Side-chain replacements in a minibinder against a DALR domain protein

The target is a DALR anticodon-binding domain-containing protein from Vulcanisaeta distributa, possibly represented here by a single domain.

Target sequence: MAEAVAVGAIRYSFLSVSPNKPLTFSWDKVLNLRQNSGPFVQYTYVRTNGILEKAGGEIPKLTQIPDSIANEERELILLLGEYPEVIARAAQELRLENIIEYVNRLSLVFNSYYEKYPVLNAEPGIREFRINLVNAVRVVLGNAMDILGIPRLRRM

Starting binder, 68 residues: MDLSPYEPFAQLSYRLRRDSGDPEAVRRGLRGVVFVAAGGEVDASRIEVRVDPETETVRARESDRPVR

Computed backbone of the complex, before any changes:
């Protein structure tokens, strides 16, 4: 546990800057659980996975879309659609900081959403949509963390 | 791979993007959400999305070769 969190914090810190710029180490920043750190991204992943485990692990099929969605849901859907281009750009430029910036943004929006809206306790129809949205966020976070070498955690 | 289970996400993404004035950005966004919703199991370049200009219904399928 502690080793994986430390690896995440260190990996994120090194990948957050251009290769040619000096890195200034700060314990407060590299362990920040509210933004812009490896542990923050790891924490976000743990939250997404925890929701899906409580749902029983099955992702319900969507048969309809909600008539209206929260602002955070709108922002998440837009960010999720951008993910393949973020990866393509990082590969083309041979630089990972664009992926770091993306996962920080995704984590910020998701955590704001998590704190405001029920997922498993939402009304039928809405619940199924929200479970699918959480799963999509989890997929992107896990994939991006694998690329970045930031360990996935089961619990924090 | 059958991508029809992920078409509702693509349809919602289309609703959010259709007024952007950039049809290629719309297509990329739709492809992106299908890719993610399908767990990254299909290469994004092989995900074909189509929007019916009359109904605005979004369909998604796996292509045998990379799409433009």
């Amino acid at each position: 546990m502690a080793e994986a969190v430390a690896v995440g914090a260190i990996r994120y810190s090194f990948l957050s800057v251009s290769p040619n710029k000096p890195l200034t180490f700060s314990w407060d920043k590299v362990l920040n659980l509210r933004q812009n750190s490896g542990p923050f991204v790891q924490y976000t992943y743990v939250r997404t996975n925890g929701i899906l485990e409580k749902a029983g692990g099955e992702i319900p099929k969507l048969t309809q879309i909600p008539d209206s969605i929260a602002n955070e849901e709108r922002e998440l859907i837009l960010l999720l659609g951008e993910y393949p281009e973020v990866i393509a750009r990082a590969a083309q430029e041979l630089r990972l900081e664009n992926i770091i910036e993306y996962v920080n943004r995704l984590s910020l929006v998701f955590n704001s959403y998590y704190e405001k809206y029920p997922v498993l306790n939402a009304e039928p129809g809405i619940r199924e949509f929200r479970i699918n949205l959480v799963n999509a966020v989890r997929v992107v976070l896990g994939n991006a963390m694998d690329i970045l070498g930031i360990p996935r955690l089961r619990r924090m | 791979m059958d991508l029809s289970p992920y078409e509702p996400f693509a349809q919602l993404s289309y609703r959010l993007r259709r007024d952007s004035g950039d049809p290629e950005a719309v297509r990329r966004g739709l492809r992106g959400v299908v890719f993610v919703a399908a767990g990254g199991e299909v290469d994004a370049s092989r995900i074909e999305v189509r929007v019916d200009p009359e109904t605005e219904t979004v369909r998604a399928r796996e292509s045998d070769r990379p799409v433009r």

The site comprises a target loop from Lys61 to Pro66 and helical stretches from Arg74 to Glu85 and Phe129 to Asn143. Nothing has been measured; all structures and effects on binding come from computation. Each variant is built on and compared with the current lead, initially the starting binder.

F35V replaces Phe35 in the binder's second helix, which rests against target Pro84. Predicted affinity is lower. Val35 makes no stable contact, probably because it is too short to reach the proline ring, and binder Arg28 loses contact with target Glu85.

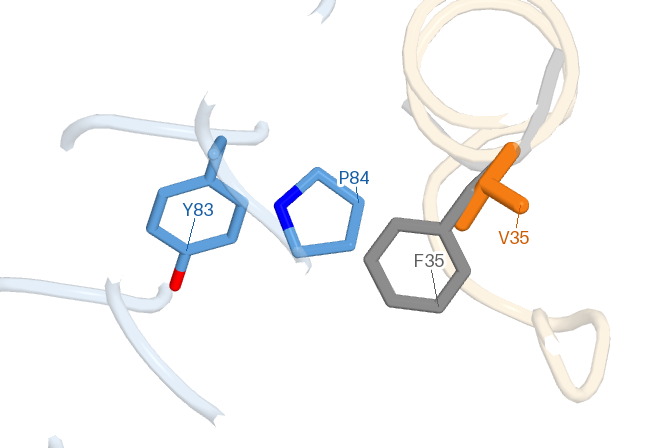
F35V near target Tyr83 and Pro84, with the old side chain gray, the new one orange and target residues blue. Each close-up shows one of several predicted models, with close polar atoms joined by dashes; the discussion ignores those that don't recur across predictions.

R17N and G39F come together. Arg17, in the binder's first helix, lies against target Leu78 and hydrogen-bonds to its backbone, while loop residue Gly39 grazes target Val139. The pair is expected to reduce affinity greatly. Phe39 reaches Val139 and Asn143, but Asn17 only brushes Leu78, and the Arg28 contact with Glu85 disappears. The missing hydrogen bond may matter, although the two effects cannot be separated.

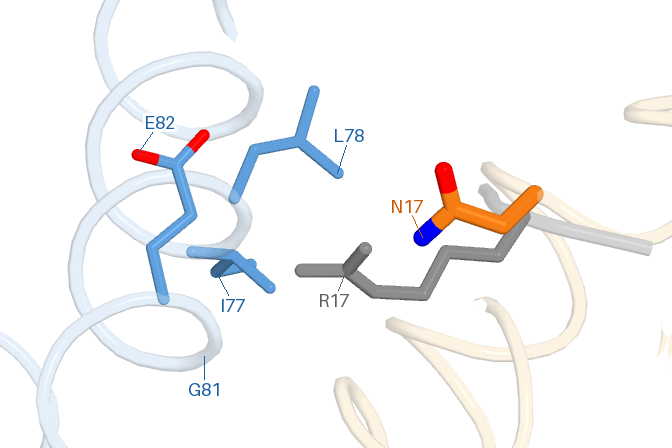
R17N beside target Ile77, Leu78, Gly81 and Glu82.

P8Y changes a first-helix proline that touches target Leu62. The variant has lower predicted affinity. Tyr8 covers Leu62 through Ile65 and hydrogen-bonds to the Thr63 backbone, and binder Pro5 meets target Lys61. These added contacts do not explain the decline.

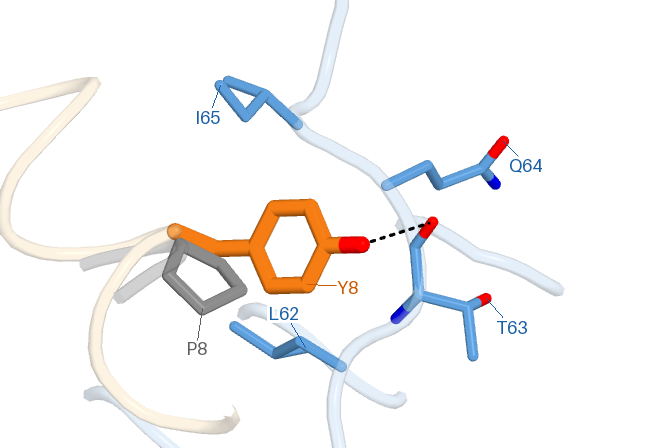
P8Y along target Leu62, Thr63, Gln64 and Ile65.

F9H and L12N alter two first-helix residues. Phe9 contacts target Leu62, Phe129, Asn132 and Leu133, while Leu12 contacts Ile65, Ile69, Ile77 and Phe129. Predicted affinity is far lower. The binder cannot be placed reliably, plausibly because polar groups would shed water to enter this largely hydrophobic patch without finding hydrogen-bond partners.

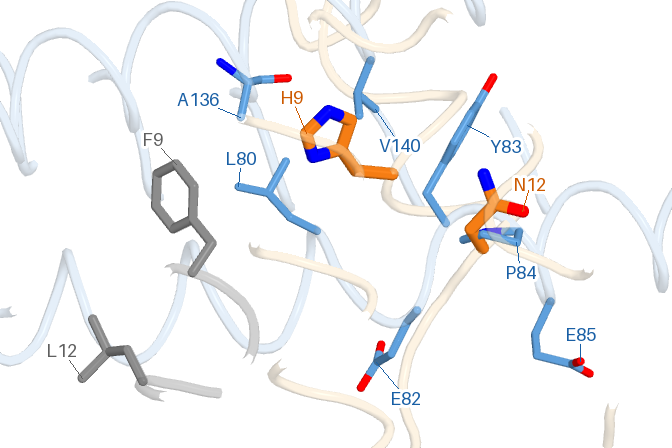
The F9H and L12N variant overlaid on the lead's pose, with target residues including Leu80, Tyr83, Pro84 and Val140.

R15M replaces a first-helix arginine that hydrogen-bonds to the backbone of target Pro66. This is expected to reduce affinity. Met15 has no hydrogen-bond donor in its side chain and keeps no persistent target contact, which likely accounts for the loss.

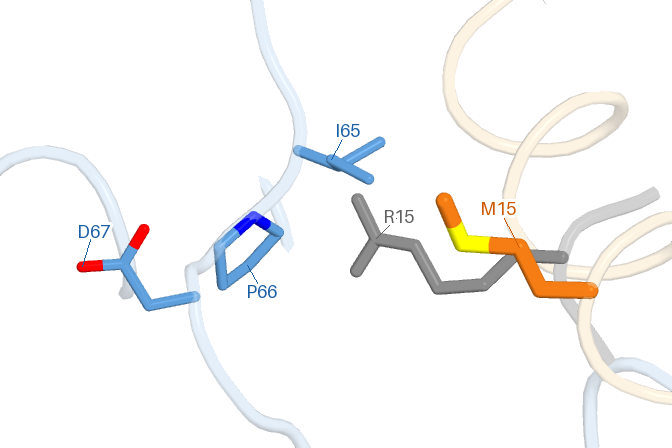
R15M near target Ile65, Pro66 and Asp67.

F9K changes only the phenylalanine lying against target Leu62, Phe129, Asn132 and Leu133. Predicted affinity is much lower, and no dependable bound arrangement emerges. Burying a charge among these mostly nonpolar neighbors is probably costly.

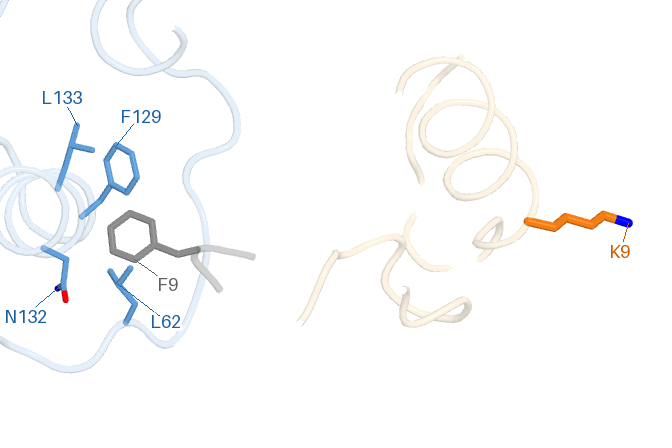
F9K overlaid on the lead's pose, with target Leu62, Phe129, Asn132 and Leu133.

L12F replaces the leucine nestled among target Ile65, Ile69, Ile77 and Phe129. A large reduction in affinity is expected. Phe12 retains the three isoleucines but loses Phe129, suggesting that this pocket selects for shape as well as hydrophobicity.

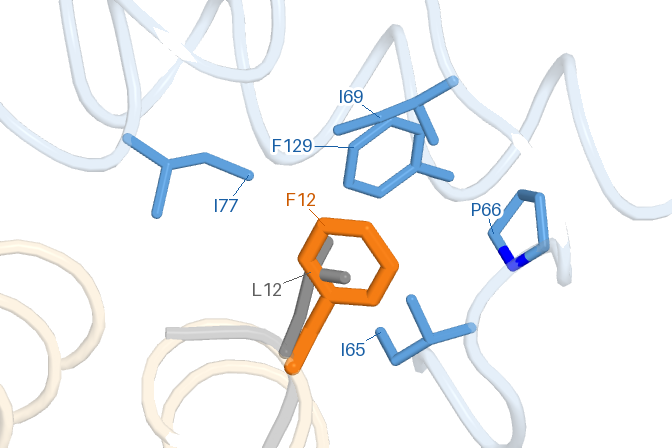
L12F among target Ile65, Pro66, Ile69, Ile77 and Phe129.

R17H acts alone on the arginine that contacts target Leu78 and bonds to its backbone. The result is far lower predicted affinity. His17 still touches Leu78, but the hydrogen bond is gone, as is the Arg28 contact with Glu85. Arginine's long reach to the backbone appears important.

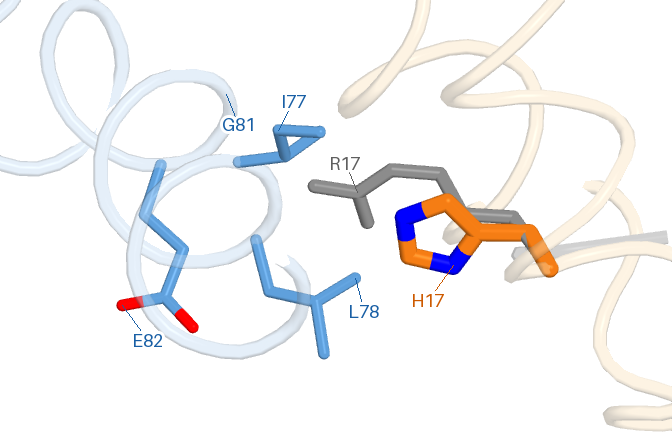
R17H beside target Ile77, Leu78, Gly81 and Glu82.

P8L and R15W replace the proline on target Leu62 and the arginine bonded to target Pro66. Together they are expected to reduce affinity sharply. Leu8 spreads over Leu62 through Ile65, Trp15 finds no lasting partner, and Arg28 again leaves Glu85. Both positions fared poorly when changed singly, so either may contribute.

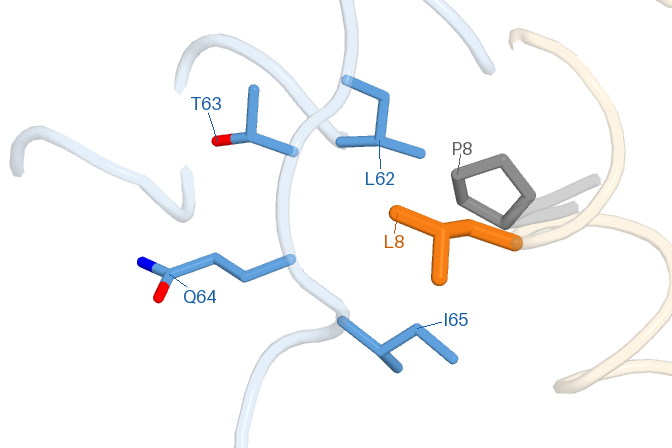
P8L along target Leu62, Thr63, Gln64 and Ile65.

F35Y adds a hydroxyl to the binder ring resting on target Pro84. Predicted affinity is higher, and this variant becomes the current lead. Tyr35 contacts both Tyr83 and Pro84, so it may help by preserving ring packing while extending its reach. In this lead, binder Arg17 also forms a salt bridge with target Glu82.

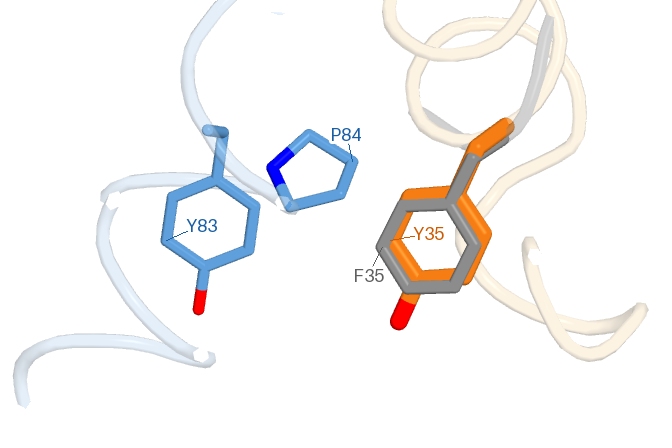
F35Y against target Tyr83 and Pro84.

S13Y replaces a first-helix serine that only skims target Ile77. The replacement is expected to reduce affinity. Tyr13 contacts Ile77, Leu78 and Gly81, and binder Arg28 trades packing on Glu85 for a salt bridge. Binder Arg17, however, loses both its Leu78 hydrogen bond and its Glu82 salt bridge, suggesting that the ring crowds it out.

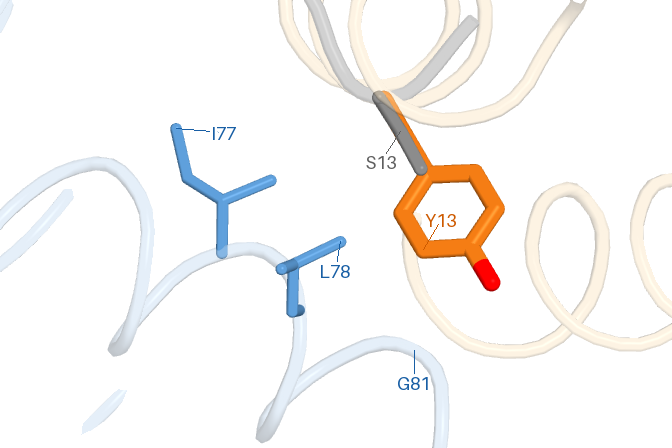
S13Y beside target Ile77, Leu78 and Gly81.

P8I replaces the binder proline next to target Leu62. Predicted affinity is lower than the current lead's. Ile8 touches Leu62 through Ile65, while the Arg17 salt bridge to Glu82 is lost. Every larger residue tried here adds contact without benefit, so proline may help shape the start of the helix or seat it on the target loop.

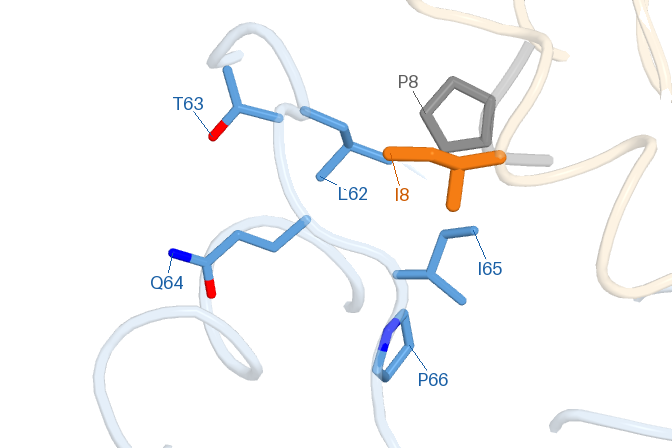
P8I along the target loop from Leu62 to Pro66.

Y35I replaces the tyrosine spanning target Tyr83 and Pro84. Lower affinity is expected. Ile35 keeps only Pro84, and binder Ala44 loses that same partner, although binder Pro8 gains target Thr63. As with valine, a branched aliphatic side chain seems to cover this surface less well than a ring.

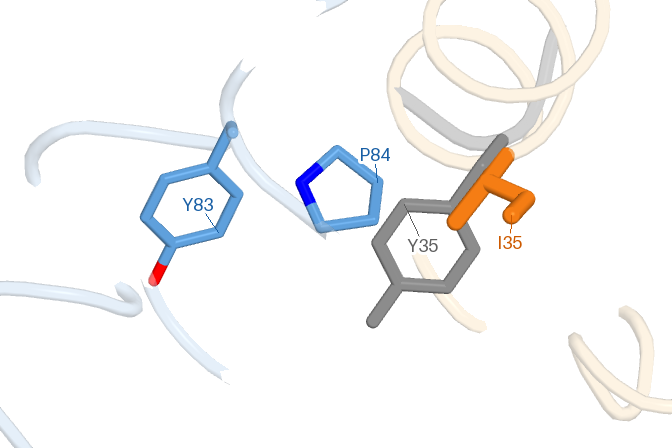
Y35I near target Tyr83 and Pro84.

R17V and G39Y change the arginine engaging target Leu78 and Glu82 and the glycine grazing target Val139 and Asn143. Predicted affinity is far lower, and the binder's position becomes uncertain. Valine can form neither of arginine's polar interactions, which may suffice as an explanation, but the effect of Tyr39 is not isolated.

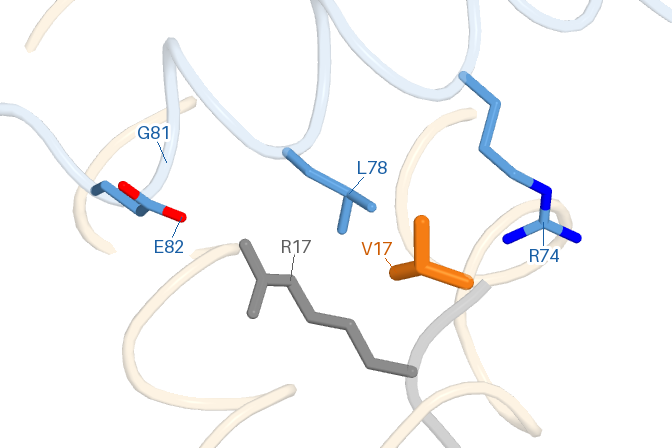
R17V near target Arg74, Leu78, Gly81 and Glu82.

F9L and G40M are combined. In the current lead, Phe9 contacts target Phe129, Asn132 and Leu133, and loop residue Gly40 lightly touches target Val139. The pair is expected to enhance affinity, and both replacements are carried forward. Leu9 contacts Leu62 and Phe129, while Met40 lies across Tyr83, Val139, Val140 and Asn143. Binder Pro8 gains Thr63 and Arg28 forms a salt bridge with Glu85, whereas Tyr35 loses Tyr83, Val36 loses Ala136 and Ala44 loses Pro84. Covering more hydrophobic surface while keeping position 9 nonpolar is a plausible reason, but neither replacement can be credited individually.

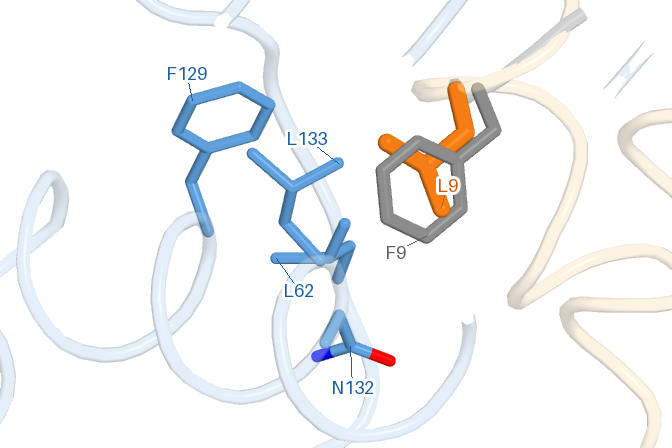
F9L among target Leu62, Phe129, Asn132 and Leu133.

M40L replaces the methionine lying across target Tyr83, Val139, Val140 and Asn143. Predicted affinity is essentially unchanged, and the lead keeps Met40. Leu40 touches only Val139 and Asn143, and binder Pro5 loses target Lys61. Meanwhile, binder Leu12 gains target Ile69, and Arg15 hydrogen-bonds to the Pro66 and Asp67 backbones, so gains may offset losses.

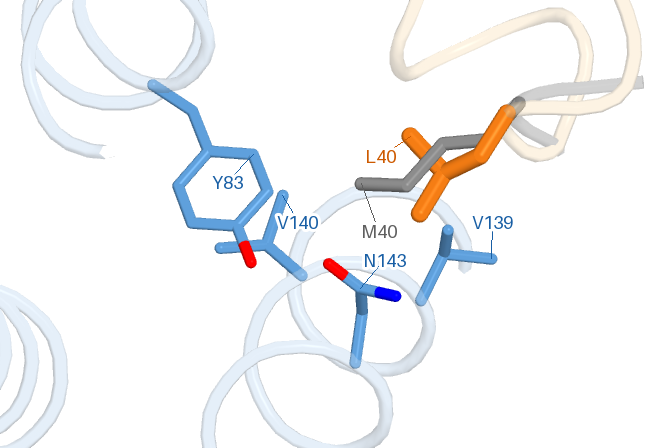
M40L beside target Tyr83, Val139, Val140 and Asn143.

The best design overall carries F9L, F35Y and G40M. Its predicted affinity is far higher than that of the starting binder, and its interface is modelled with confidence.

Final sequence: MDLSPYEPLAQLSYRLRRDSGDPEAVRRGLRGVVYVAAGMEVDASRIEVRVDPETETVRARESDRPVR

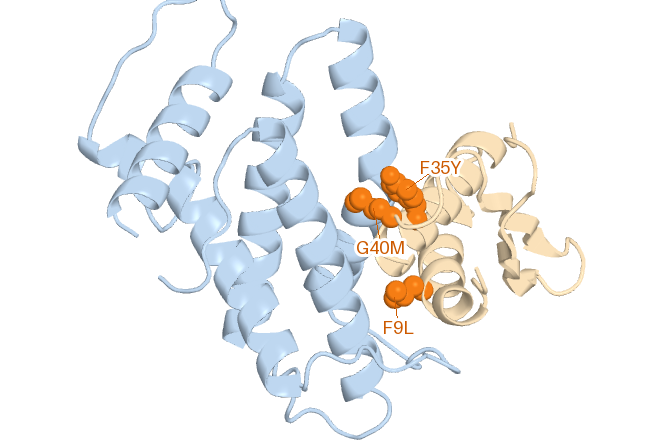
The final complex, with the target pale blue, the binder pale orange and side chains that differ from the start as orange spheres.

For this target, the predictions favor a first helix with a nonpolar face: leucine or phenylalanine at binder position 9 against target Leu62 and Phe129, and leucine at 12 against Ile65, Ile77 and Phe129. Arginine is favored at 17, where it reaches the Leu78 backbone and Glu82. Proline at 8, serine at 13 and arginine at 15 are preferred over the alternatives tried, although Arg15 has no steady contact in the final complex. Binder Leu16, Arg28 and Val36 also contribute contacts but were never varied.

Farther along the binder, the predictions favor an aromatic residue at 35, preferably tyrosine, on target Pro84, and accept methionine or leucine at 40 near Val139 and Asn143. They disfavor a charge at 9, paired polar residues at 9 and 12, phenylalanine at 12, branched aliphatic residues at 35, and extra bulk at 8 or 13, even where it adds contacts. Aromatic residues at 39 remain unresolved, having been tried only alongside the loss of Arg17.